The binder, an antibody Fv, covers a patch of strands and loops on a FimD/PapC C-terminal domain-containing protein from Pseudomonas. The surface is largely polar, with a loop rich in aspartate and glutamate and a few nonpolar footholds, including a proline, an isoleucine and the terminal leucine.

Target sequence: MVKAGFSARKVQRLVITARNSDGEPLPFGAQVSDATGKPLGIVGQAGQFMLGTTHNIQILHVRWGEKPAEQCQLHLDADSQPEEQGYQIRESACL

Starting antibody: VH: EVQLEQSGAELMKPGASVKISCKATGYVSIHIPMEWIKQRPGHSLEWIGEIYPSNGVTYYNEKVKGKVTFTADASSNTAYMQLSSLTSEDSAVYYCARGDNGLAYWGQGTTLTVSS VL: DIELTQSPATLSVTPGDSVSLSCRASQSIDVSLHWYQQKSHESPRLLIKYVEHSSSGIPSRFSGSGSGTDFTLSINSVETEDFGVYFCQQRNKRPYTFGGGTKLDIK

Predicted starting complex, target first:
């Protein structure tokens, strides 16, 4: 357990609603990772998932199969978005 | 499909104020901001700022501080930009725009002419 | 503010030519760079998002590349409908600035 005074970095908490190019929610159960392949979460209902991080992650990889059409990238621009109830709420197309 | 419809052209005198509207129709998320862009004749596009309809939070380009005020009416899906103390430098086409991966949706533009 | 410098300011070409338009950022914007086309008397149209991803309905002759500070929009075999002004925009940090534009003219 890390003591509270050990780090001054703030955890950014995001709620992301992701859609494909047709505007449809990404599949329930799709796996979300960073650019290195580290697992970050799983897409829930309505294409929504949550993410907590202490640094700017600008690209997320989402995968629900082996084919190229079953993968895409979400881009999270570096500037902060306004928070609602302690979370940044973002909607993004997965490319 | 999202469509953005802006109010019509305005002819104004220096020192006046004007309010330009932008109404969104189609599927519109309250978590995607409405952004405003200025284009003077023969000039590039200038980002003025944005408003988040969900909570009214605004961000302004510092270059327009004190000139521009954004408001939004979530019940009518309409955003507003008010320009005050008009000068000839405010003569331009003003666009509203939005999108989640770049500005995919643009209004038709509102031409503002400020002349004596 | 992050400045975007587009070059050349004007590019005169014959239909069928292939061209490249440059956009350079004053500091790294990673891949947060988008391209727009504006034809006379029209609103801008989003062409390319995040350097390389085509917007819906954009012809395949348009492509983008780059990262960090140096970005390129390529048009393979220019068509007469492609003449107009092209703008880059960074969305890495507010204010989300545009470049000065490149006018693509018929020779």
């Amino acid at each position: 357990m890390v003591k509270a005074g050990f780090s001054a970095r703030k955890v950014q908490r995001l709620v992301i609603t992701a859609r494909n190019s047709d505007g449809e929610p990404l599949p329930f159960g799709a796996q979300v990772s960073d650019a290195t392949g580290k697992p970050l979460g799983i897409v829930g209902q309505a294409g929504q998932f949550m993410l907590g991080t202490t640094h700017n992650i600008q690209i997320l990889h989402v995968r629900w199969g082996e084919k190229p059409a079953e993968q895409c990238q979400l881009h999270l621009d570096a500037d902060s978005q306004p928070e609602e109830q302690g979370y940044q709420i973002r909607e993004s197309a997965c490319l | 499909e999202v469509q953005l419809e802006q109010s019509g052209a305005e002819l104004m005198k220096p020192g006046a104020s004007v309010k330009i509207s932008c109404k969104a129709t189609g599927y519109v998320s309250i978590h995607i901001p409405m952004e405003w862009i200025k284009q003077r004749p023969g000039h590039s596009l200038e980002w003025i700022g944005e408003i988040y309809p969900s909570n009214g939070v605004t961000y302004y380009n510092e270059k327009v501080k004190g000139k521009v005020t954004f408001t939004a009416d979530a019940s009518s899906n309409t955003a507003y930009m008010q320009l005050s103390s008009l000068t000839s430098e405010d003569s331009a086409v003003y666009y509203c725009a939005r999108g989640d991966n770049g500005l995919a949706y643009w209004g038709q533009g509102t031409t503002l002419t400020v002349s004596s | 503010d992050i400045e975007l410098t587009q070059s050349p300011a004007t590019l005169s070409v014959t239909p069928g030519d292939s061209v490249s338009l440059s956009c350079r950022a004053s500091q790294s914007i990673d891949v947060s760079l988008h391209w727009y086309q504006q034809k006379s008397h029209e609103s801008p149209r989003l062409l390319i998002k995040y350097v390389e991803h085509s917007s819906s309905g954009i012809p395949s002759r348009f492509s983008g590349s780059g990262s960090g500070t140096d970005f390129t929009l390529s048009i393979n075999s220019v068509e007469t409908e492609d003449f107009g002004v092209y703008f880059c925009q960074q969305r890495n940090k507010r204010p989300y600035t545009f470049g000065g534009g490149t006018k693509l003219d018929i020779k």

Antibody residues are marked HC (heavy chain) or LC (light chain) and numbered sequentially along each chain; residues without a chain label are the target's. All structures and binding effects here are computed, and none is measured. The starting antibody serves as the current lead until a variant improves on it.

Round 1 changes LC Lys49 to Tyr in the framework and LC His53 to Leu in CDR-L2. Both original residues rest against Leu95. Computed binding goes down sharply, and no reliable pose emerges. The two polar side chains may suit the target's chain end better, though their effects cannot be separated.

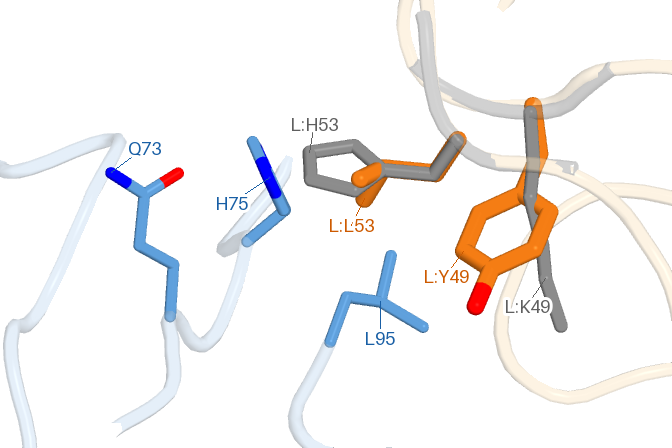
LC His53 to Leu and LC Lys49 to Tyr, overlaid on the lead's pose near Gln73, His75 and Leu95, with old side chains gray, new ones orange and target residues blue. Only one of the repeated predictions is pictured each time, with dashes for its possible hydrogen bonds; a bond that most other predictions lack is treated as absent in the text.

Round 2 pairs LC Ser32 to Pro in CDR-L1 with LC Arg94 to Ile in CDR-L3. The serine hydrogen-bonds to Asp77, while the arginine forms a salt bridge with Asp79 and hydrogen-bonds to it and to the Ser80 backbone. The pair is computed to be strongly unfavorable. The antibody cannot be placed with confidence, plausibly because neither new side chain offers the acidic loop a donor or a positive charge.

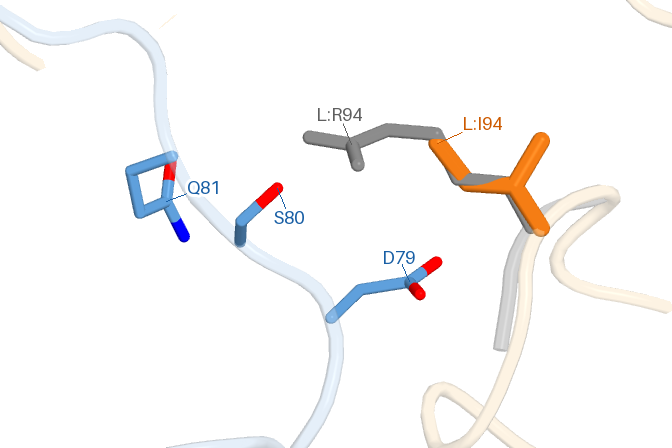
LC Arg94 to Ile, overlaid beside Asp79, Ser80 and Gln81.

Round 3 touches each heavy-chain CDR in turn: HC Ser29 to Gly, HC Ser54 to Leu and HC Asn101 to Lys. The serines hydrogen-bond to Glu91 and Glu84 respectively, and the asparagine to Ser92 and the Ala93 backbone. Computed binding falls steeply. No dependable pose results, but removing hydroxyls from beside carboxylates is a likely cost.

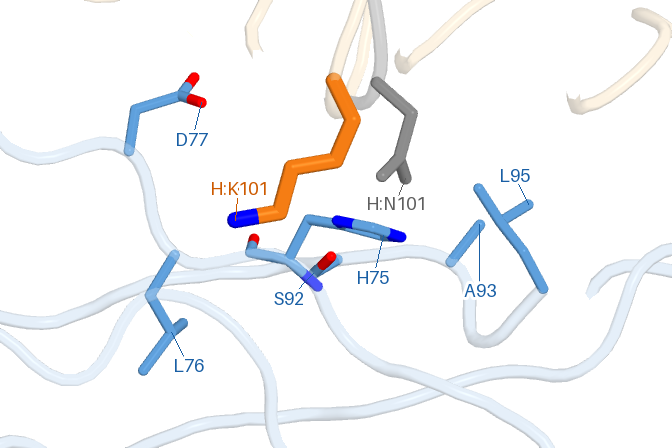
HC Asn101 to Lys, overlaid near His75, Asp77, Ser92 and Ala93.

Round 4 combines HC Asn101 to Lys with two CDR-H2 replacements, HC Tyr52 to Leu and HC Asn55 to Arg. The tyrosine hydrogen-bonds to Gln81 and lies against Pro82, while HC Asn55 only grazes Pro82 through Glu84. The set is computed to be highly unfavorable, leaving the pose uncertain. A long lysine may fit poorly where a compact amide meets the target's backbone, although it is never tested alone.

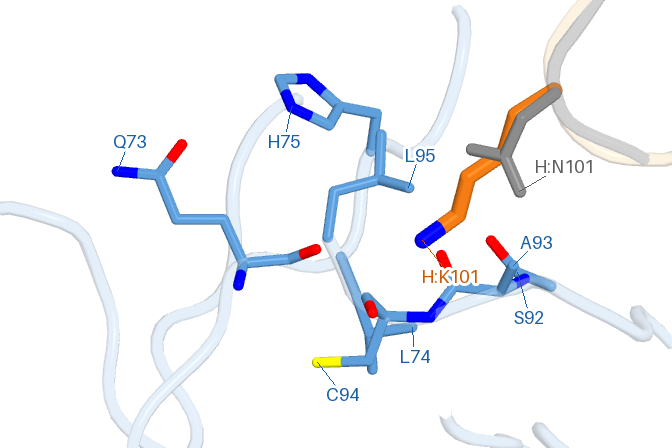
HC Asn101 to Lys, overlaid near Gln73, Ser92, Ala93 and Leu95.

Round 5 takes HC Ser29 to Tyr and, in CDR-L2, LC Tyr50 to Ser. The original serine bonds to Glu91; the original tyrosine covers His75 and Asp77 and hydrogen-bonds to the latter. Computed binding goes down. The new contacts are unresolved, but serine is probably too short to stand in for the ring, and tyrosine may be too long beside Glu91.

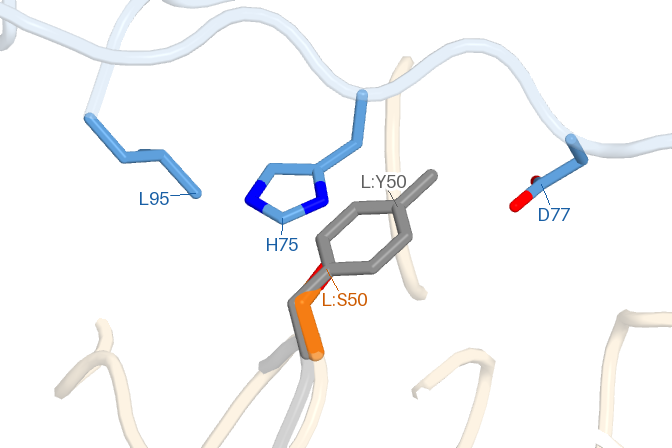
LC Tyr50 to Ser, overlaid beside His75, Asp77 and Leu95.

Round 6 introduces aromatics: HC Asn101 to Tyr, LC His53 to Trp and, in CDR-L3, LC Lys93 to Tyr. The asparagine bonds to Ser92 and Ala93, the histidine meets Leu95, and the lysine just brushes Asp79. Computed binding drops a long way, with no clear binding geometry. Crowding along the target's final strand is one possible cause.

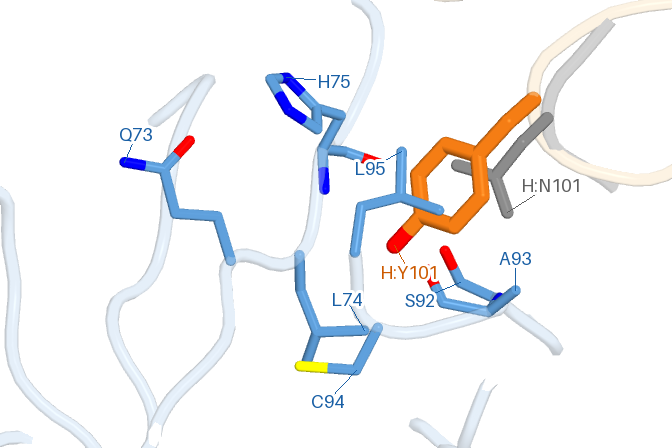
HC Asn101 to Tyr, overlaid near His75, Ser92, Ala93 and Leu95.

Round 7 alters charges with HC Ser29 to Asp, HC Asp100 to Gln and LC Asp30 to Asn. The serine partners Glu91. HC Asp100, in CDR-H3, forms a salt bridge with Arg19 and contacts Ser92 and Ala93, while LC Asp30, in CDR-L1, leans on Gln58. The result is computed to be very unfavorable. Without a trustworthy pose, chemistry suggests two penalties: an acid now faces Glu91, and Arg19 loses its countercharge.

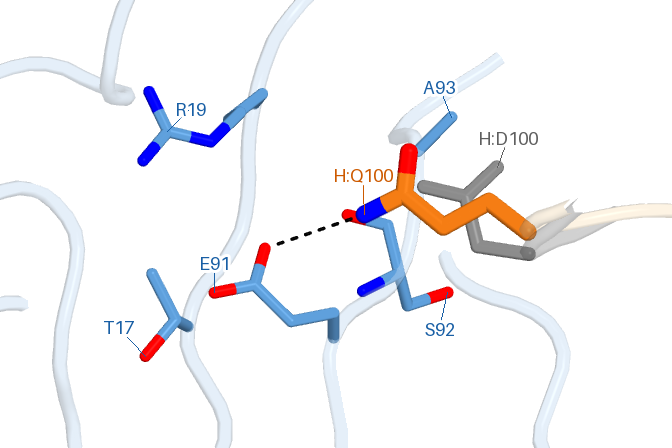
HC Asp100 to Gln, with Arg19, Glu91, Ser92 and Ala93.

Round 8 changes HC Asn55 to Ser, LC Lys93 to Arg and LC Tyr96 to Ser. The asparagine skims Pro82 through Glu84, and both CDR-L3 residues hardly reach Asp79. Computed binding goes up sharply, and this variant becomes the current lead.

LC Arg93 now lies against Ala78 and Asp79 and forms a salt bridge with the latter. HC Ser55 stays marginal, and LC Ser96 has no lasting contact. Nearby, LC Asn92 gains a hydrogen bond to Gln58, HC Tyr52 settles against Gln81 and HC Tyr59 against Pro82, while LC Arg94 loses its packing on Asp79. Arginine's broad guanidinium group suits a carboxylate and may explain the gain, but the smaller serines could also let the loops seat better.

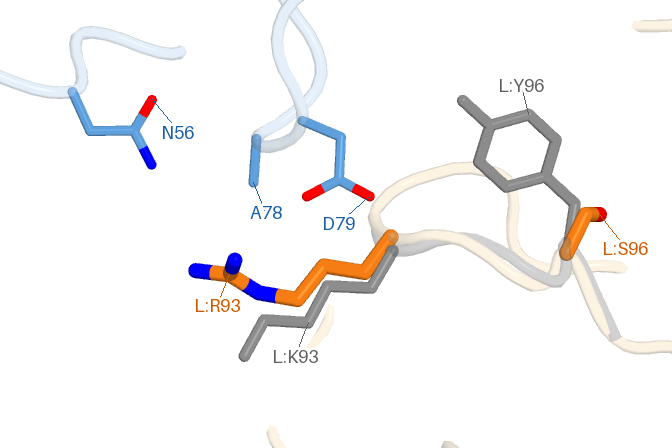
LC Lys93 to Arg and LC Tyr96 to Ser, with Asn56, Ala78 and Asp79.

Round 9 tries HC Ile32 to Glu in CDR-H1, HC Asp100 to Glu, and LC Asn92 to Gly in CDR-L3. In the current lead, the isoleucine grazes Glu91, the aspartate rests on Ser92, and the asparagine hydrogen-bonds to Gln58 and the backbone of Ala78 and Asp79. The combination is computed to be unfavorable.

HC Glu32 finds no stable partner, and HC Glu100 still meets Ser92. LC Gly92 keeps only the backbone-to-backbone bonds. LC Arg93 also loses its packing and HC Ser29 its bond to Glu91, although LC Arg94 regains packing on Asp79. The asparagine side chain may help hold CDR-L3 in place.

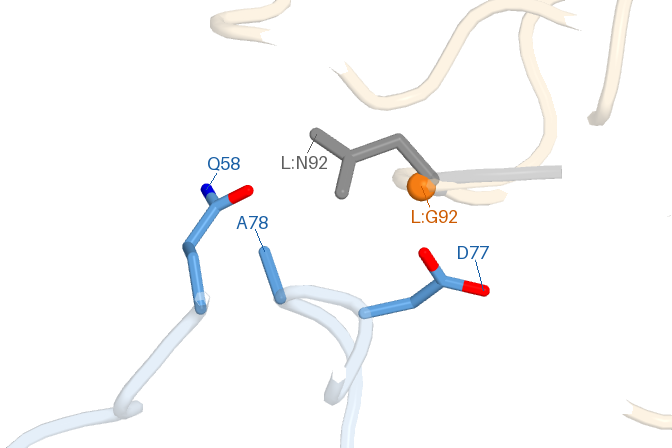
LC Asn92 to Gly, with Gln58, Asp77 and Ala78.

Round 10 makes the replacements HC Ser29 to Ile, HC Tyr52 to Lys and, in CDR-L3, LC Arg91 to Lys. The serine bonds to Glu91, the tyrosine covers Gln81 and Pro82, and the arginine lightly touches Asp77. Computed binding goes down heavily, and the pose is undetermined. Losing both a short hydrogen-bond donor and a ring against proline probably contributes.

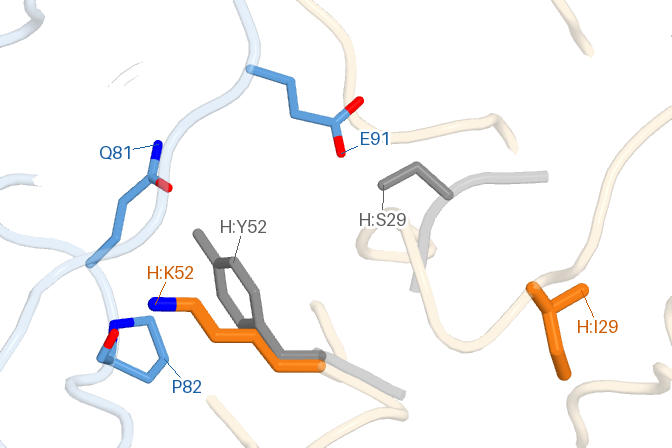
HC Tyr52 to Lys and HC Ser29 to Ile, overlaid near Gln81, Pro82 and Glu91.

Round 11 changes LC His53 to Tyr, LC Asn92 to Tyr and LC Arg93 to Lys. The histidine sits on Leu95, while the other two hold Ala78 and Asp79, with the asparagine also bonding to Gln58. This is computed to be strongly unfavorable and yields no convincing pose. A disturbed CDR-L3 grip on the acidic loop is a reasonable suspicion.

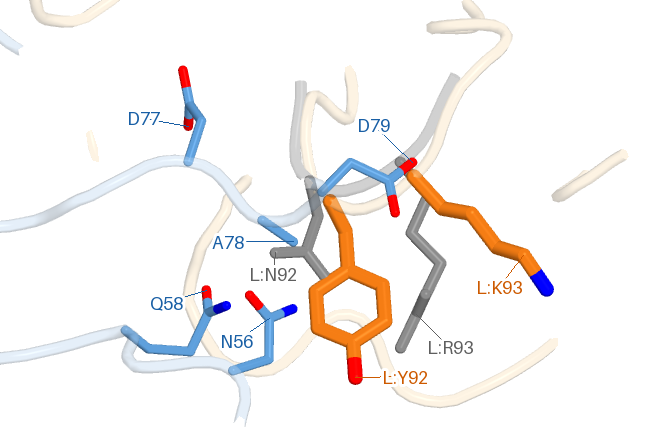
LC Asn92 to Tyr and LC Arg93 to Lys, with Gln58, Asp77, Ala78 and Asp79.

Round 12 combines LC His53 to Tyr with LC Asp30 to Glu and LC Glu52 to Lys. The histidine contacts Leu95, the aspartate now only brushes Gln58 and Ile59, and the CDR-L2 glutamate has no persistent contact. Computed binding goes up, and all three replacements join the current lead.

LC Tyr53 keeps Leu95, adds packing against His75 and hydrogen-bonds to Gln73. The longer LC Glu30 reaches Gln58, and LC Lys52 stays off the target. Tyrosine's ring and hydroxyl appear well matched here, which suggests that the loss in round 11 stems from CDR-L3.

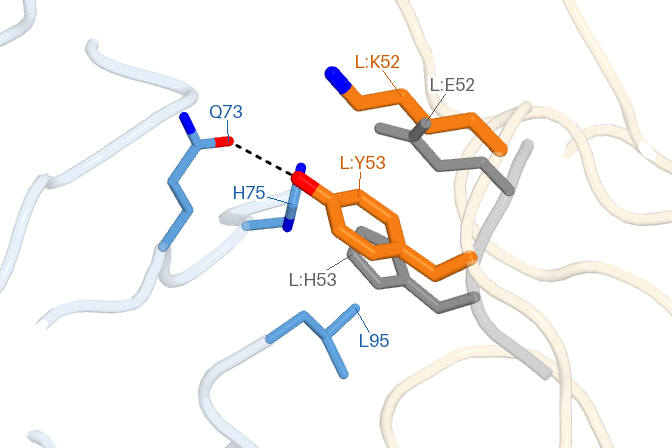
LC His53 to Tyr and LC Glu52 to Lys, with Gln73, His75 and Leu95.

Round 13 tests LC Glu30 to Leu, LC Asn92 to Gly and LC Arg94 to Phe. Between them, the old residues engage Gln58 and the stretch from Ala78 to Ser80. Computed binding falls far below that of the current lead. No firm pose is found; nonpolar side chains likely make poor partners for this polar patch.

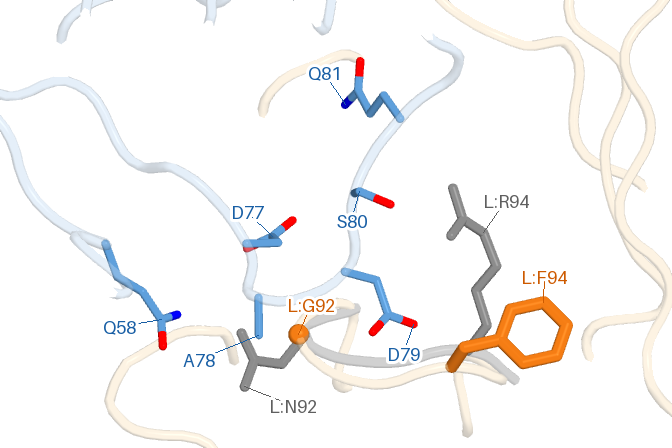
LC Asn92 to Gly and LC Arg94 to Phe, overlaid near Gln58 and Asp77 through Gln81.

Round 14 changes HC Tyr52 to Leu, LC Tyr50 to His and LC Asn92 to Ile. The first tyrosine covers Gln81 and Pro82, the second His75 and Asp77, and the asparagine bonds to Gln58, Ala78 and Asp79. The trio is computed to be very unfavorable. Its contacts cannot be assigned, but it plausibly weakens several supports along the same loop.

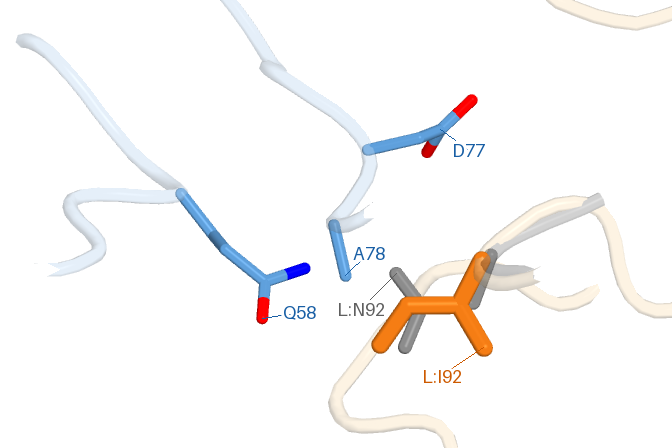
LC Asn92 to Ile, overlaid beside Gln58, Asp77 and Ala78.

Round 15 pairs HC Val57 to Ala in CDR-H2 with HC Gly99 to Asn in CDR-H3. The valine touches Pro82, and the glycine has no regular partner. The pair is computed to be favorable and is carried forward. HC Ala57 still meets Pro82, and HC Asn99 makes no stable contact. HC Asp100 loses a hydrogen bond to the Ala93 backbone and LC Arg94 its salt bridge with Asp79, so the contacts do not explain the gain.

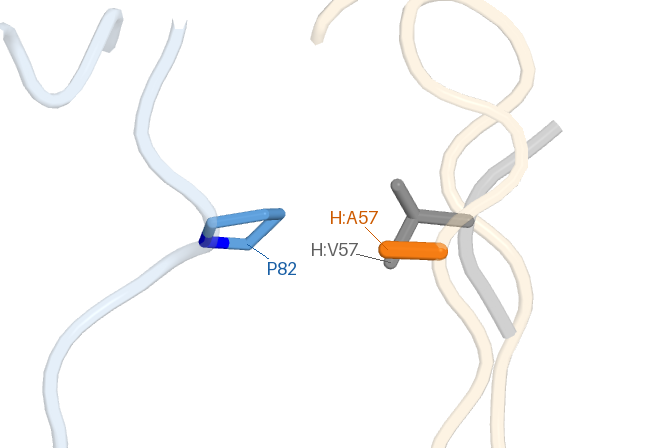
HC Val57 to Ala, with Pro82.

The best design overall carries the replacements from rounds 8, 12 and 15. Its predicted binding is far better than that of the start, and its interface is modelled with confidence.

Final antibody: VH: EVQLEQSGAELMKPGASVKISCKATGYVSIHIPMEWIKQRPGHSLEWIGEIYPSSGATYYNEKVKGKVTFTADASSNTAYMQLSSLTSEDSAVYYCARNDNGLAYWGQGTTLTVSS VL: DIELTQSPATLSVTPGDSVSLSCRASQSIEVSLHWYQQKSHESPRLLIKYVKYSSSGIPSRFSGSGSGTDFTLSINSVETEDFGVYFCQQRNRRPSTFGGGTKLDIK

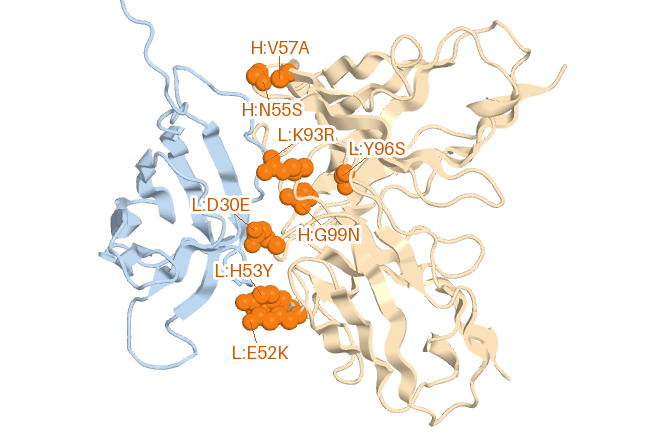
The final complex, with the target pale blue, the antibody pale orange and side chains that differ from the start as orange spheres.

The predictions favor a binder that meets the loop from Asp77 to Ser80 with hydrogen bonds and positive charge. LC Ser32 and LC Tyr50 give hydroxyls to Asp77, LC Asn92 links Gln58 with the loop's backbone, LC Arg93 pairs with Asp79, and LC Arg94 bonds to Asp79 and Ser80. Tyrosines suit the flanking footholds, with LC Tyr53 at Gln73, His75 and Leu95, and HC Tyr52 and HC Tyr59 at Pro82. Elsewhere, the predictions favor short polar residues: HC Ser29 at Glu91, HC Ser54 at Glu84, HC Asp100 at Arg19 and HC Asn101 at the Ala93 backbone.

They disfavor trading these polar partners for bulky or nonpolar residues, stripping the rings from HC Tyr52 or LC Tyr50, and placing an acid beside Glu91. Because every round changes several residues, these preferences remain inferences. The computed gains all come from reworking positions that have no hydrogen bond or salt bridge to the target, while leaving the residues that do in place.